Interviewer: The target is a bacterial PilZ domain-containing protein: MASESADIDRRGQKRYIMREGTYAFLRPPSNKIGQIIDISMSGLAFCYFSTNGASRDAQGLDLLVEEGLCLENIPYTTVNDFVLPNEQPFSQITMRRRCIKFGPLSVKHKQHLQQLIERYGCEA

The starting binder is a nanobody, with both chains numbered sequentially: EVQLVESGGGLVQAGGSLGLSCSASGLVLLILLTGWYRQAPGKQREFVARISNGGSTYYADTVKGRFTISRDNAKNTVYLQMNSLKPEDTAVYYCSSLTYDAETYWGQGTLVTVSS

Designer: Every structure and every change in binding here comes from a model's prediction of the interface, and none is measured.

Interviewer: In what direction, if any, would the binder edits Asp101→Val and Ala102→His move predicted binding?

Designer: Downward. In the binder's CDR3 loop, Asp101 forms a salt bridge with target Lys32, and Ala102 nestles against target Phe25, Asn31 and Ile33. The variant has no reliable placement. Valine removes the charge and histidine may crowd a tight spot, but either could be responsible.

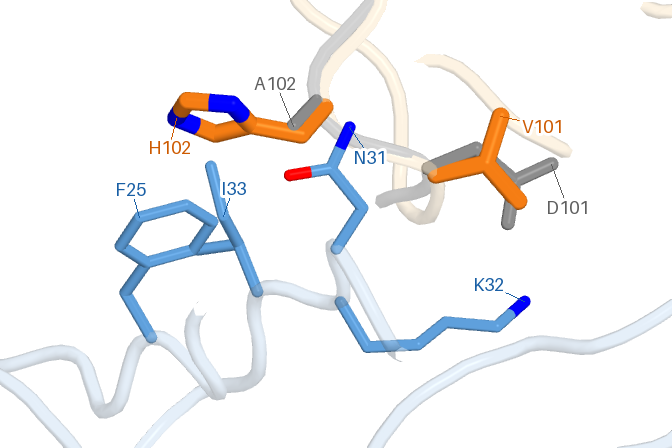
Asp101→Val and Ala102→His are laid onto the earlier pose near target Phe25, Asn31, Lys32 and Ile33, with old side chains gray, new ones orange and target residues blue. These views use one predicted model apiece and draw its polar contacts as dashes; the text follows the consensus of the predictions, so the two can differ.

Interviewer: In the model, do Leu27→Ile and Ser52→Glu tighten or loosen the complex?

Designer: They loosen it, leaving the pose uncertain. Leu27, in CDR1, has no consistent contact, while Ser52, in CDR2, hydrogen-bonds to target Glu20. A glutamate there could repel that acid, although the pairing prevents blaming it alone.

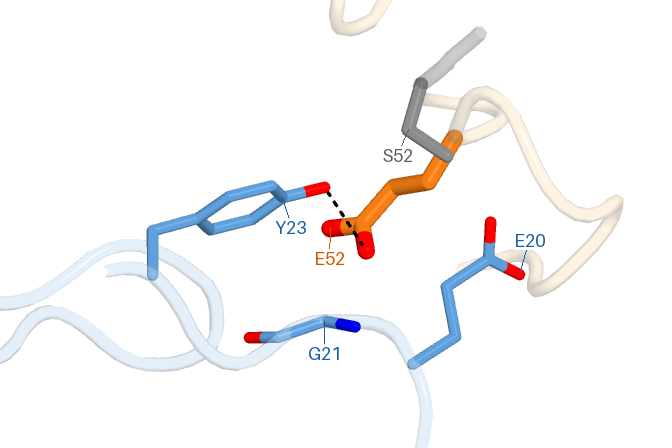
Ser52→Glu is shown with target Glu20, Gly21 and Tyr23.

Interviewer: What's your verdict on Thr99→Asn with Asp101→Tyr: a help, a hindrance or neither?

Designer: A predicted hindrance. Thr99, in CDR3, only grazes target Ile33, but tyrosine cannot replace Asp101's salt bridge to target Lys32. That loss may be why the model cannot settle on a pose, though the asparagine could contribute.

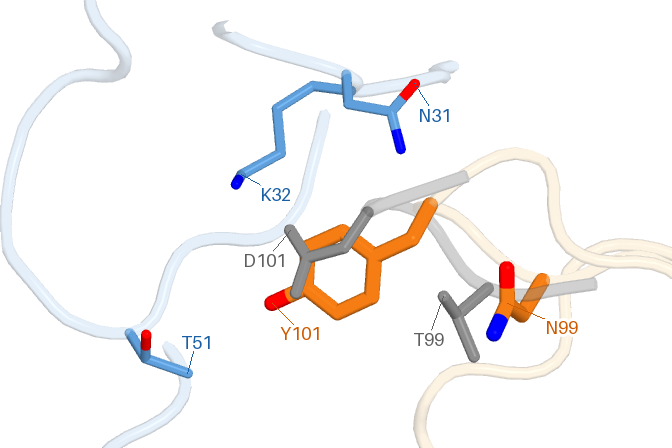
Thr99→Asn and Asp101→Tyr appear with target Asn31, Lys32 and Thr51.

Interviewer: Which way, if any, does Leu32→Phe move predicted binding?

Designer: Down. The binder's Leu32, in CDR1, rests against Tyr23 and Ile33 on the target's strands. Phenylalanine is also hydrophobic, yet yields no dependable pose. Its larger, flat ring may fit poorly where the branched leucine sits.

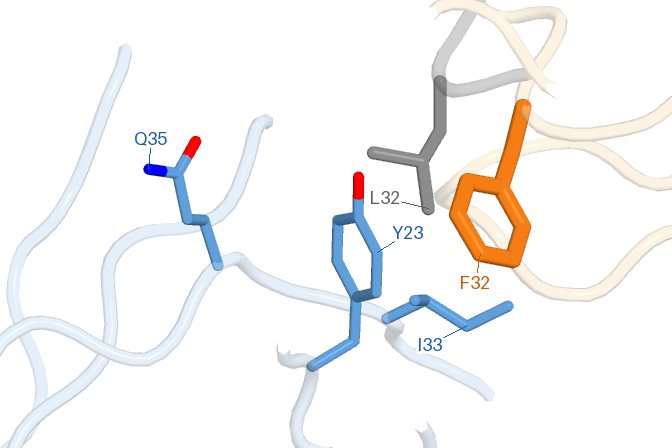
Leu32→Phe is drawn beside target Tyr23, Ile33 and Gln35.

Interviewer: Do Leu32→Ala and Leu98→Met tighten or loosen the modelled complex?

Designer: They loosen it. Both leucines touch target Ile33, with Leu98 reaching it from CDR3. Alanine shortens one side chain and methionine makes the other more flexible. Together they may weaken that hydrophobic cluster, but the variant's placement is too doubtful to tell.

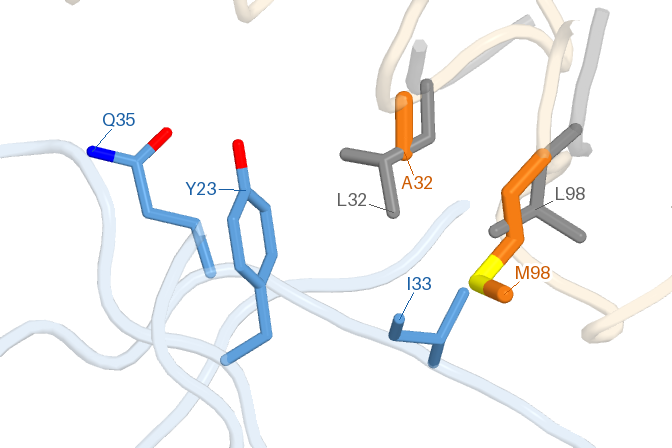
Leu32→Ala and Leu98→Met are shown near target Tyr23, Ile33 and Gln35.

Interviewer: Are Asp101→Gly and Ala102→Ser a help, a hindrance or neither?

Designer: A hindrance in the prediction, with no trustworthy pose. Glycine gives up the charge facing target Lys32 and may make CDR3 floppier. Serine brings a hydroxyl to where alanine's methyl meets target Phe25 and Ile33. So even small replacements fare poorly, at least as a pair.

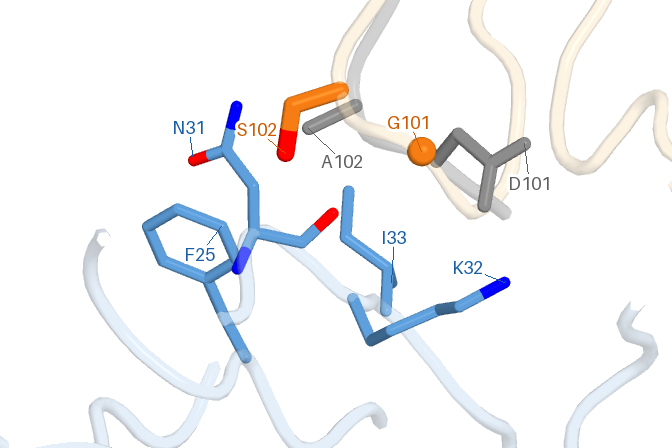
Asp101→Gly and Ala102→Ser are overlaid on the earlier pose by target Phe25, Asn31, Lys32 and Ile33.

Interviewer: In what direction would Leu98→Ala with Tyr100→Leu shift expected binding, if at all?

Designer: Downward. Leu98 covers target Ile33, while Tyr100, also in CDR3, makes a backbone-to-backbone hydrogen bond with that residue and lies against target Gly34, Tyr48 and Phe49. Both edits shrink the available packing surface, which may explain why no clear pose emerges.

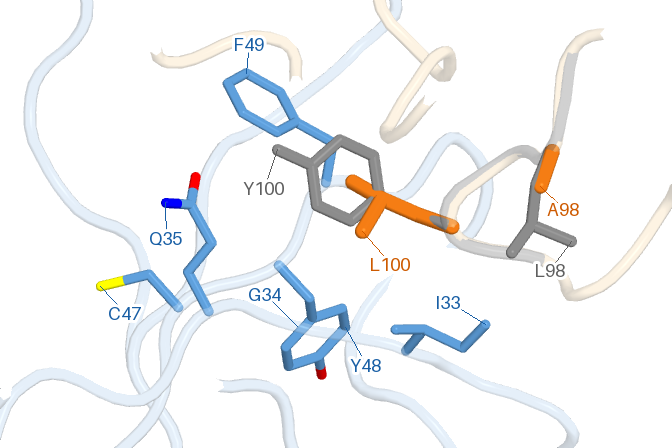
Leu98→Ala and Tyr100→Leu are laid onto the earlier pose near target Ile33, Gly34, Tyr48 and Phe49.

Interviewer: Does Leu32→Ser make the computed complex tighter or looser?

Designer: Looser, and the binder has no convincing placement. Small, polar serine is presumably a poor substitute for leucine against target Tyr23 and Ile33. With phenylalanine also doing worse, both size and hydrophobicity seem to matter. The starting design remains the running best.

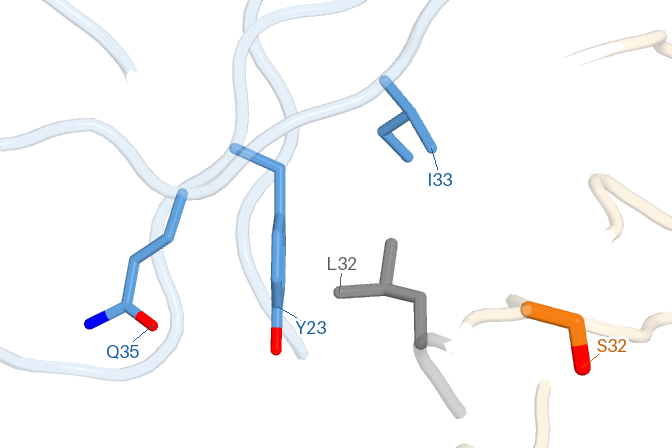
Leu32→Ser appears beside target Tyr23, Ile33 and Gln35.

Interviewer: And your verdict on Arg50→Lys with Ser56→Asn: help, hindrance or neither?

Designer: A predicted help, and this design becomes the running best. Both positions are in CDR2. Arg50 touches target Glu66 and hydrogen-bonds to its backbone, whereas Lys50 bonds to the backbones of both Glu66 and Glu67 and leans on Glu67. Ser56 rests on target Glu20, whereas Asn56 hydrogen-bonds to Glu66.

The binder's Ser52 and Tyr58 also gain hydrogen bonds to Glu66. CDR2 seems to gather its donors around this acidic target loop, though neither edit can take the credit alone.

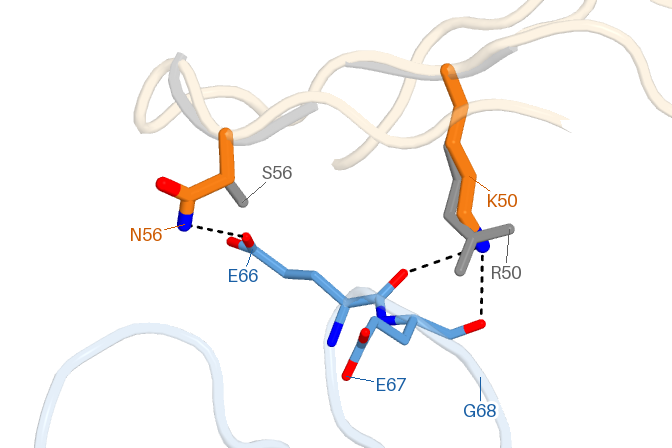
Arg50→Lys and Ser56→Asn are shown with target Glu66, Glu67 and Gly68, with the old binder laid onto the new pose.

Interviewer: On that background, which way does Gly54→Asn move predicted binding, if either?

Designer: Upward. In the running best, Gly54 of CDR2 has no lasting contact. Asparagine lies against target Glu20 and hydrogen-bonds to target Tyr23 and Glu66. Its amide can both donate and accept hydrogen bonds, which probably suits a spot between a hydroxyl and a carboxylate. The edit is carried forward.

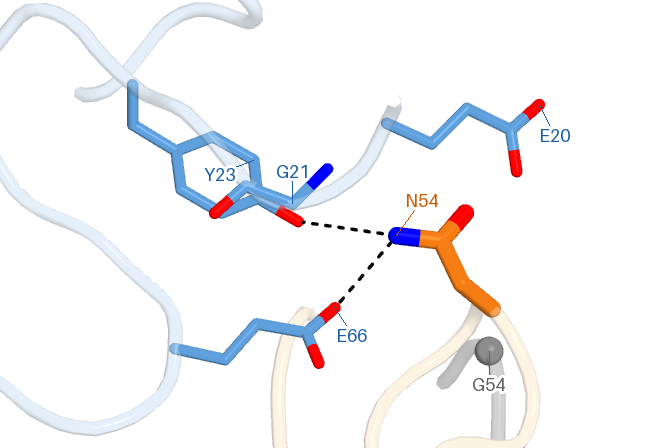
Gly54→Asn is drawn among target Glu20, Gly21, Tyr23 and Glu66.

Interviewer: In the model, does Leu27→Arg tighten or loosen the complex?

Designer: It loosens it greatly, and the pose becomes unreliable. The binder's Leu27 only brushes target Ile93, so the contacts don't explain such a large effect. The leucine might help shape CDR1, but that is a guess.

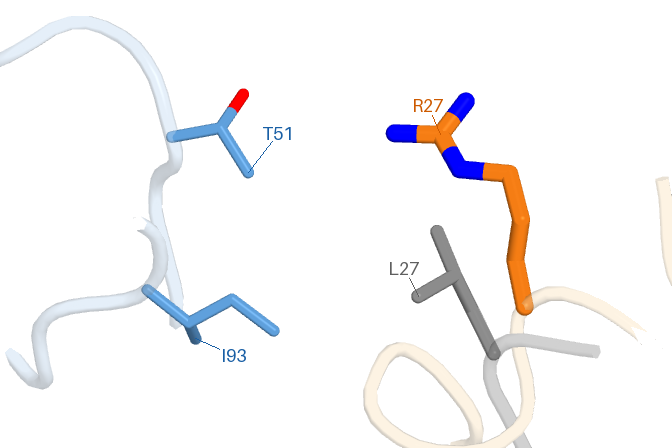
Leu27→Arg is shown with target Thr51 and Ile93.

Interviewer: Would you call Lys50→Tyr a help, a hindrance or neither?

Designer: A major hindrance, as predicted by the model. Tyrosine keeps lysine's hydrogen bond to the backbone of target Glu66, but the binder's Leu98 loses contact with target Ile33. A rigid ring may disturb the fit, and it gives up a positive charge beside an acidic loop. Keeping the hydrogen bond is not enough.

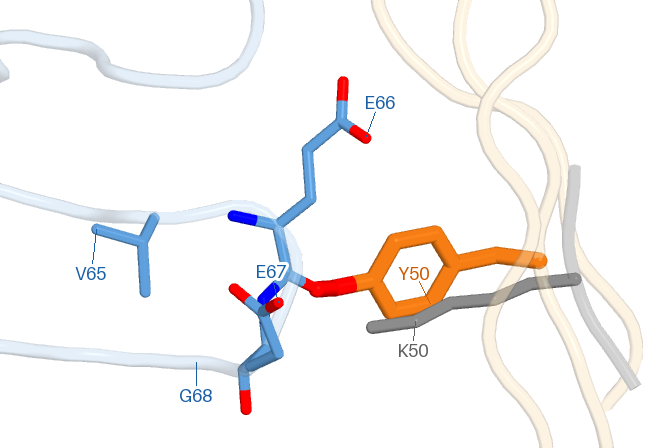
Lys50→Tyr appears next to target Val65, Glu66, Glu67 and Gly68.

Interviewer: In what direction, if any, would Asp101→Glu move predicted binding?

Designer: No real direction; it stays about level. Glutamate preserves the salt bridge with target Lys32. Asp101's backbone hydrogen bond to target Asn31 disappears, as does Tyr100's packing against target Ile33, at little apparent cost. This suggests that the charge matters more than the exact length. The running best keeps aspartate.

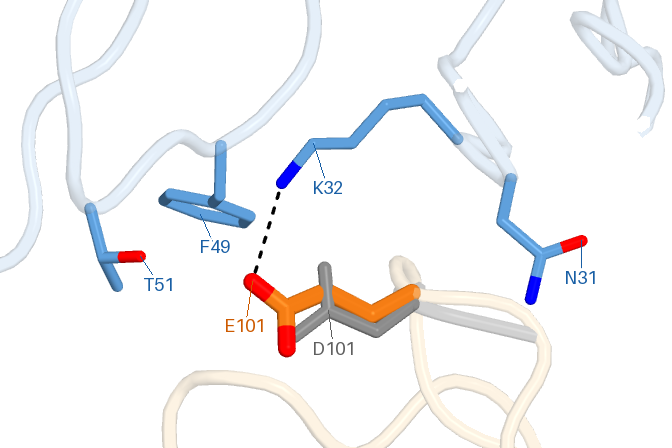
Asp101→Glu is shown near target Asn31, Lys32, Phe49 and Thr51.

Interviewer: Does Tyr100→Leu on its own tighten or loosen the modelled complex?

Designer: It loosens it sharply, with no credible pose. In the running best, Tyr100 lies against target Tyr23, Ile33 and Phe49. Leucine could in principle make the same backbone bond to Ile33, so the likely loss is the broad aromatic side chain, which suits those aromatic neighbours.

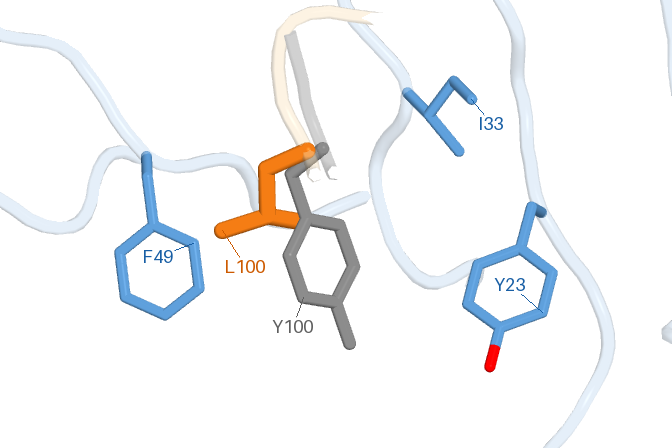
Tyr100→Leu is overlaid on the earlier pose with target Tyr23, Ile33 and Phe49.

Interviewer: What about Leu32→Val: help, hindrance or neither?

Designer: A large predicted hindrance, and the model cannot place the binder with any certainty. Valine is hydrophobic but shorter, and it branches closer to the backbone, so it may fall short of target Tyr23 and Ile33. Taken with phenylalanine and serine, this points to a need for leucine's particular shape.

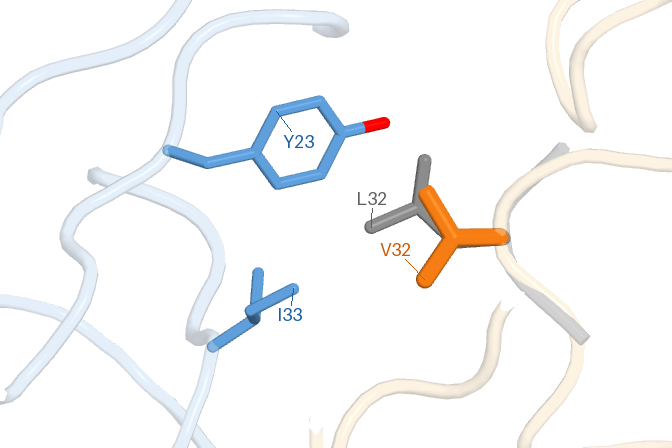
Leu32→Val is drawn against target Tyr23 and Ile33.

Interviewer: Where does Tyr58→Glu send predicted binding: up, down or nowhere?

Designer: Far down. Tyr58, in CDR2, hydrogen-bonds to target Glu66 and lies across both Glu66 and Glu67. The variant has no well-defined pose. Glutamate removes the ring and its hydroxyl donor, and probably adds repulsion beside those two acids.

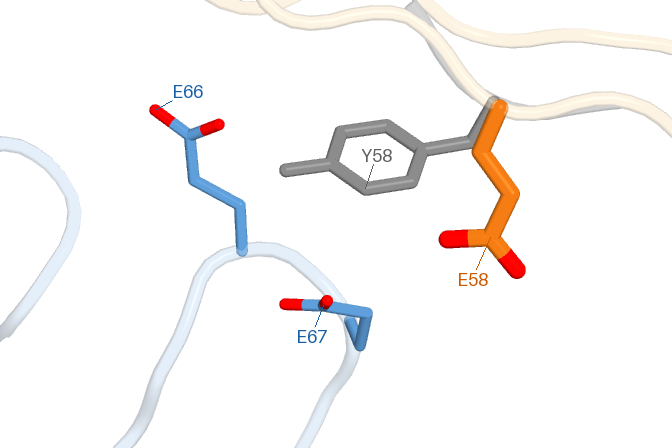
Tyr58→Glu is laid onto the earlier pose beside target Glu66 and Glu67.

Interviewer: Is the computed complex tighter or looser with Asn56→Tyr?

Designer: Much looser. Asn56 hydrogen-bonds to target Glu66, whereas tyrosine rests on target Glu20 and the pose shifts. The binder's Leu29, Leu33 and Tyr100 gain contacts with target Ile93, Tyr23 and Tyr48, respectively. However, Ser52 lets go of Glu66, and Asn54 no longer lies against Glu20. The added packing apparently cannot make up for the disrupted polar network.

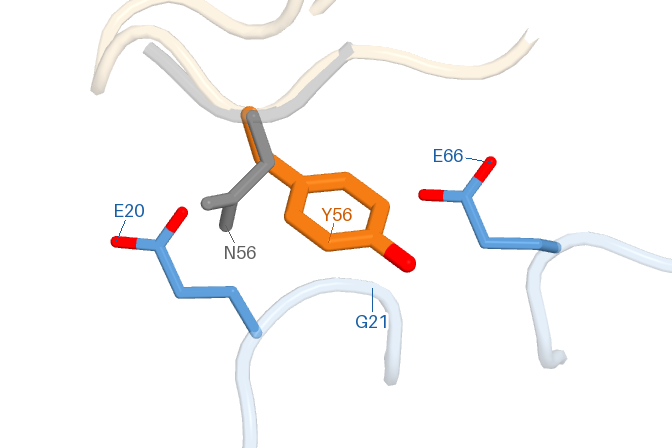
Asn56→Tyr is shown with target Glu20, Gly21 and Glu66, with the old binder laid onto the new pose.

Interviewer: How do you judge Leu30→Phe with Asn53→Lys: a help, a hindrance or neither?

Designer: A hindrance in the model. In CDR1, Leu30 touches target Phe49, while phenylalanine meets target Ile93 instead. In CDR2, Asn53 skims target Tyr23, and lysine finds no stable partner. Losing the Phe49 contact may matter, but the two effects cannot be separated.

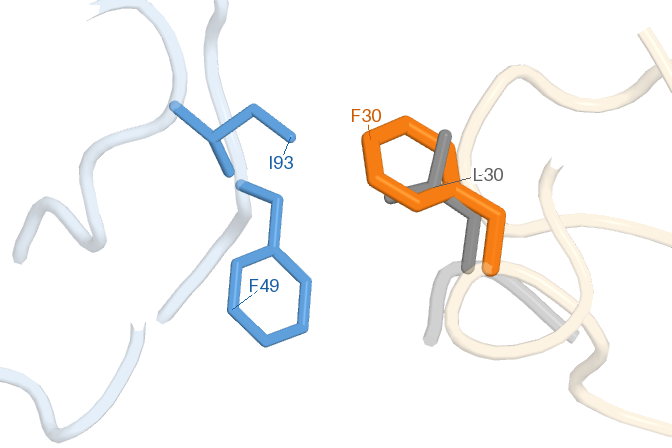
Leu30→Phe appears with target Phe49 and Ile93.

Interviewer: In what direction, if any, would Leu33→Met move predicted binding?

Designer: Upward, and it joins the running best. The binder's Leu33, in CDR1, hardly reaches target Glu66, while methionine settles against it. The longer, unbranched side chain probably fills space beside the glutamate that CDR2 already holds with hydrogen bonds.

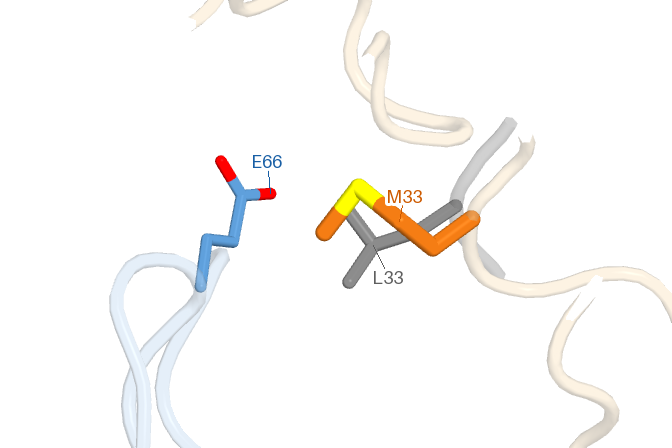
Leu33→Met is shown beside target Glu66.

Interviewer: Which design is best overall?

Designer: The one combining Leu33→Met, Arg50→Lys, Gly54→Asn and Ser56→Asn. It is predicted to bind far better than the start, although confidence in its interface is only moderate. Its sequence is: EVQLVESGGGLVQAGGSLGLSCSASGLVLLILMTGWYRQAPGKQREFVAKISNNGNTYYADTVKGRFTISRDNAKNTVYLQMNSLKPEDTAVYYCSSLTYDAETYWGQGTLVTVSS

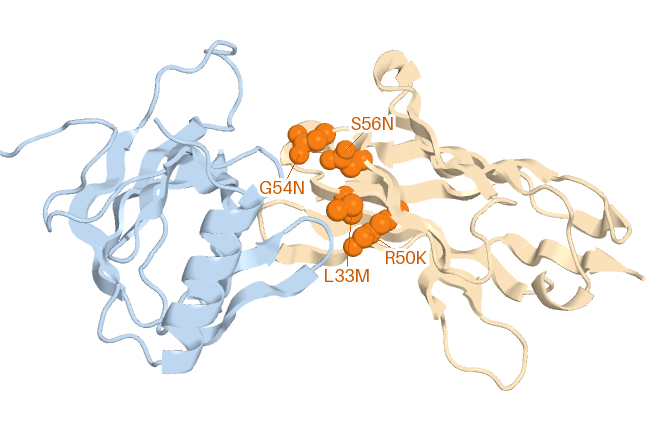
The whole final complex shows the target in pale blue, the binder in pale orange and the side chains that differ from the start as orange spheres.

Interviewer: What does this target want from a binder?

Designer: The predictions favor a closely fitted hydrophobic patch beside a polar network. On the target's strands, Tyr23, Ile33 and Phe49 suit a leucine at binder position 32 and an aromatic tyrosine at 100, whose backbone also pairs with Ile33. The binder's Leu30, Leu98 and small Ala102 complete that patch, though they are only changed in paired edits. Target Lys32 suits an acid at binder position 101, either aspartate or glutamate.

Around target Glu66, the predictions favor hydrogen-bond donors from the binder: Lys50 for the backbone, along with Ser52, Asn54, Asn56 and Tyr58, and with Met33 packed alongside. They disfavor acids facing the target's glutamates, bulky rings at binder positions 50 and 56, arginine at 27, and replacements that reshape Leu32 or remove the ring of Tyr100.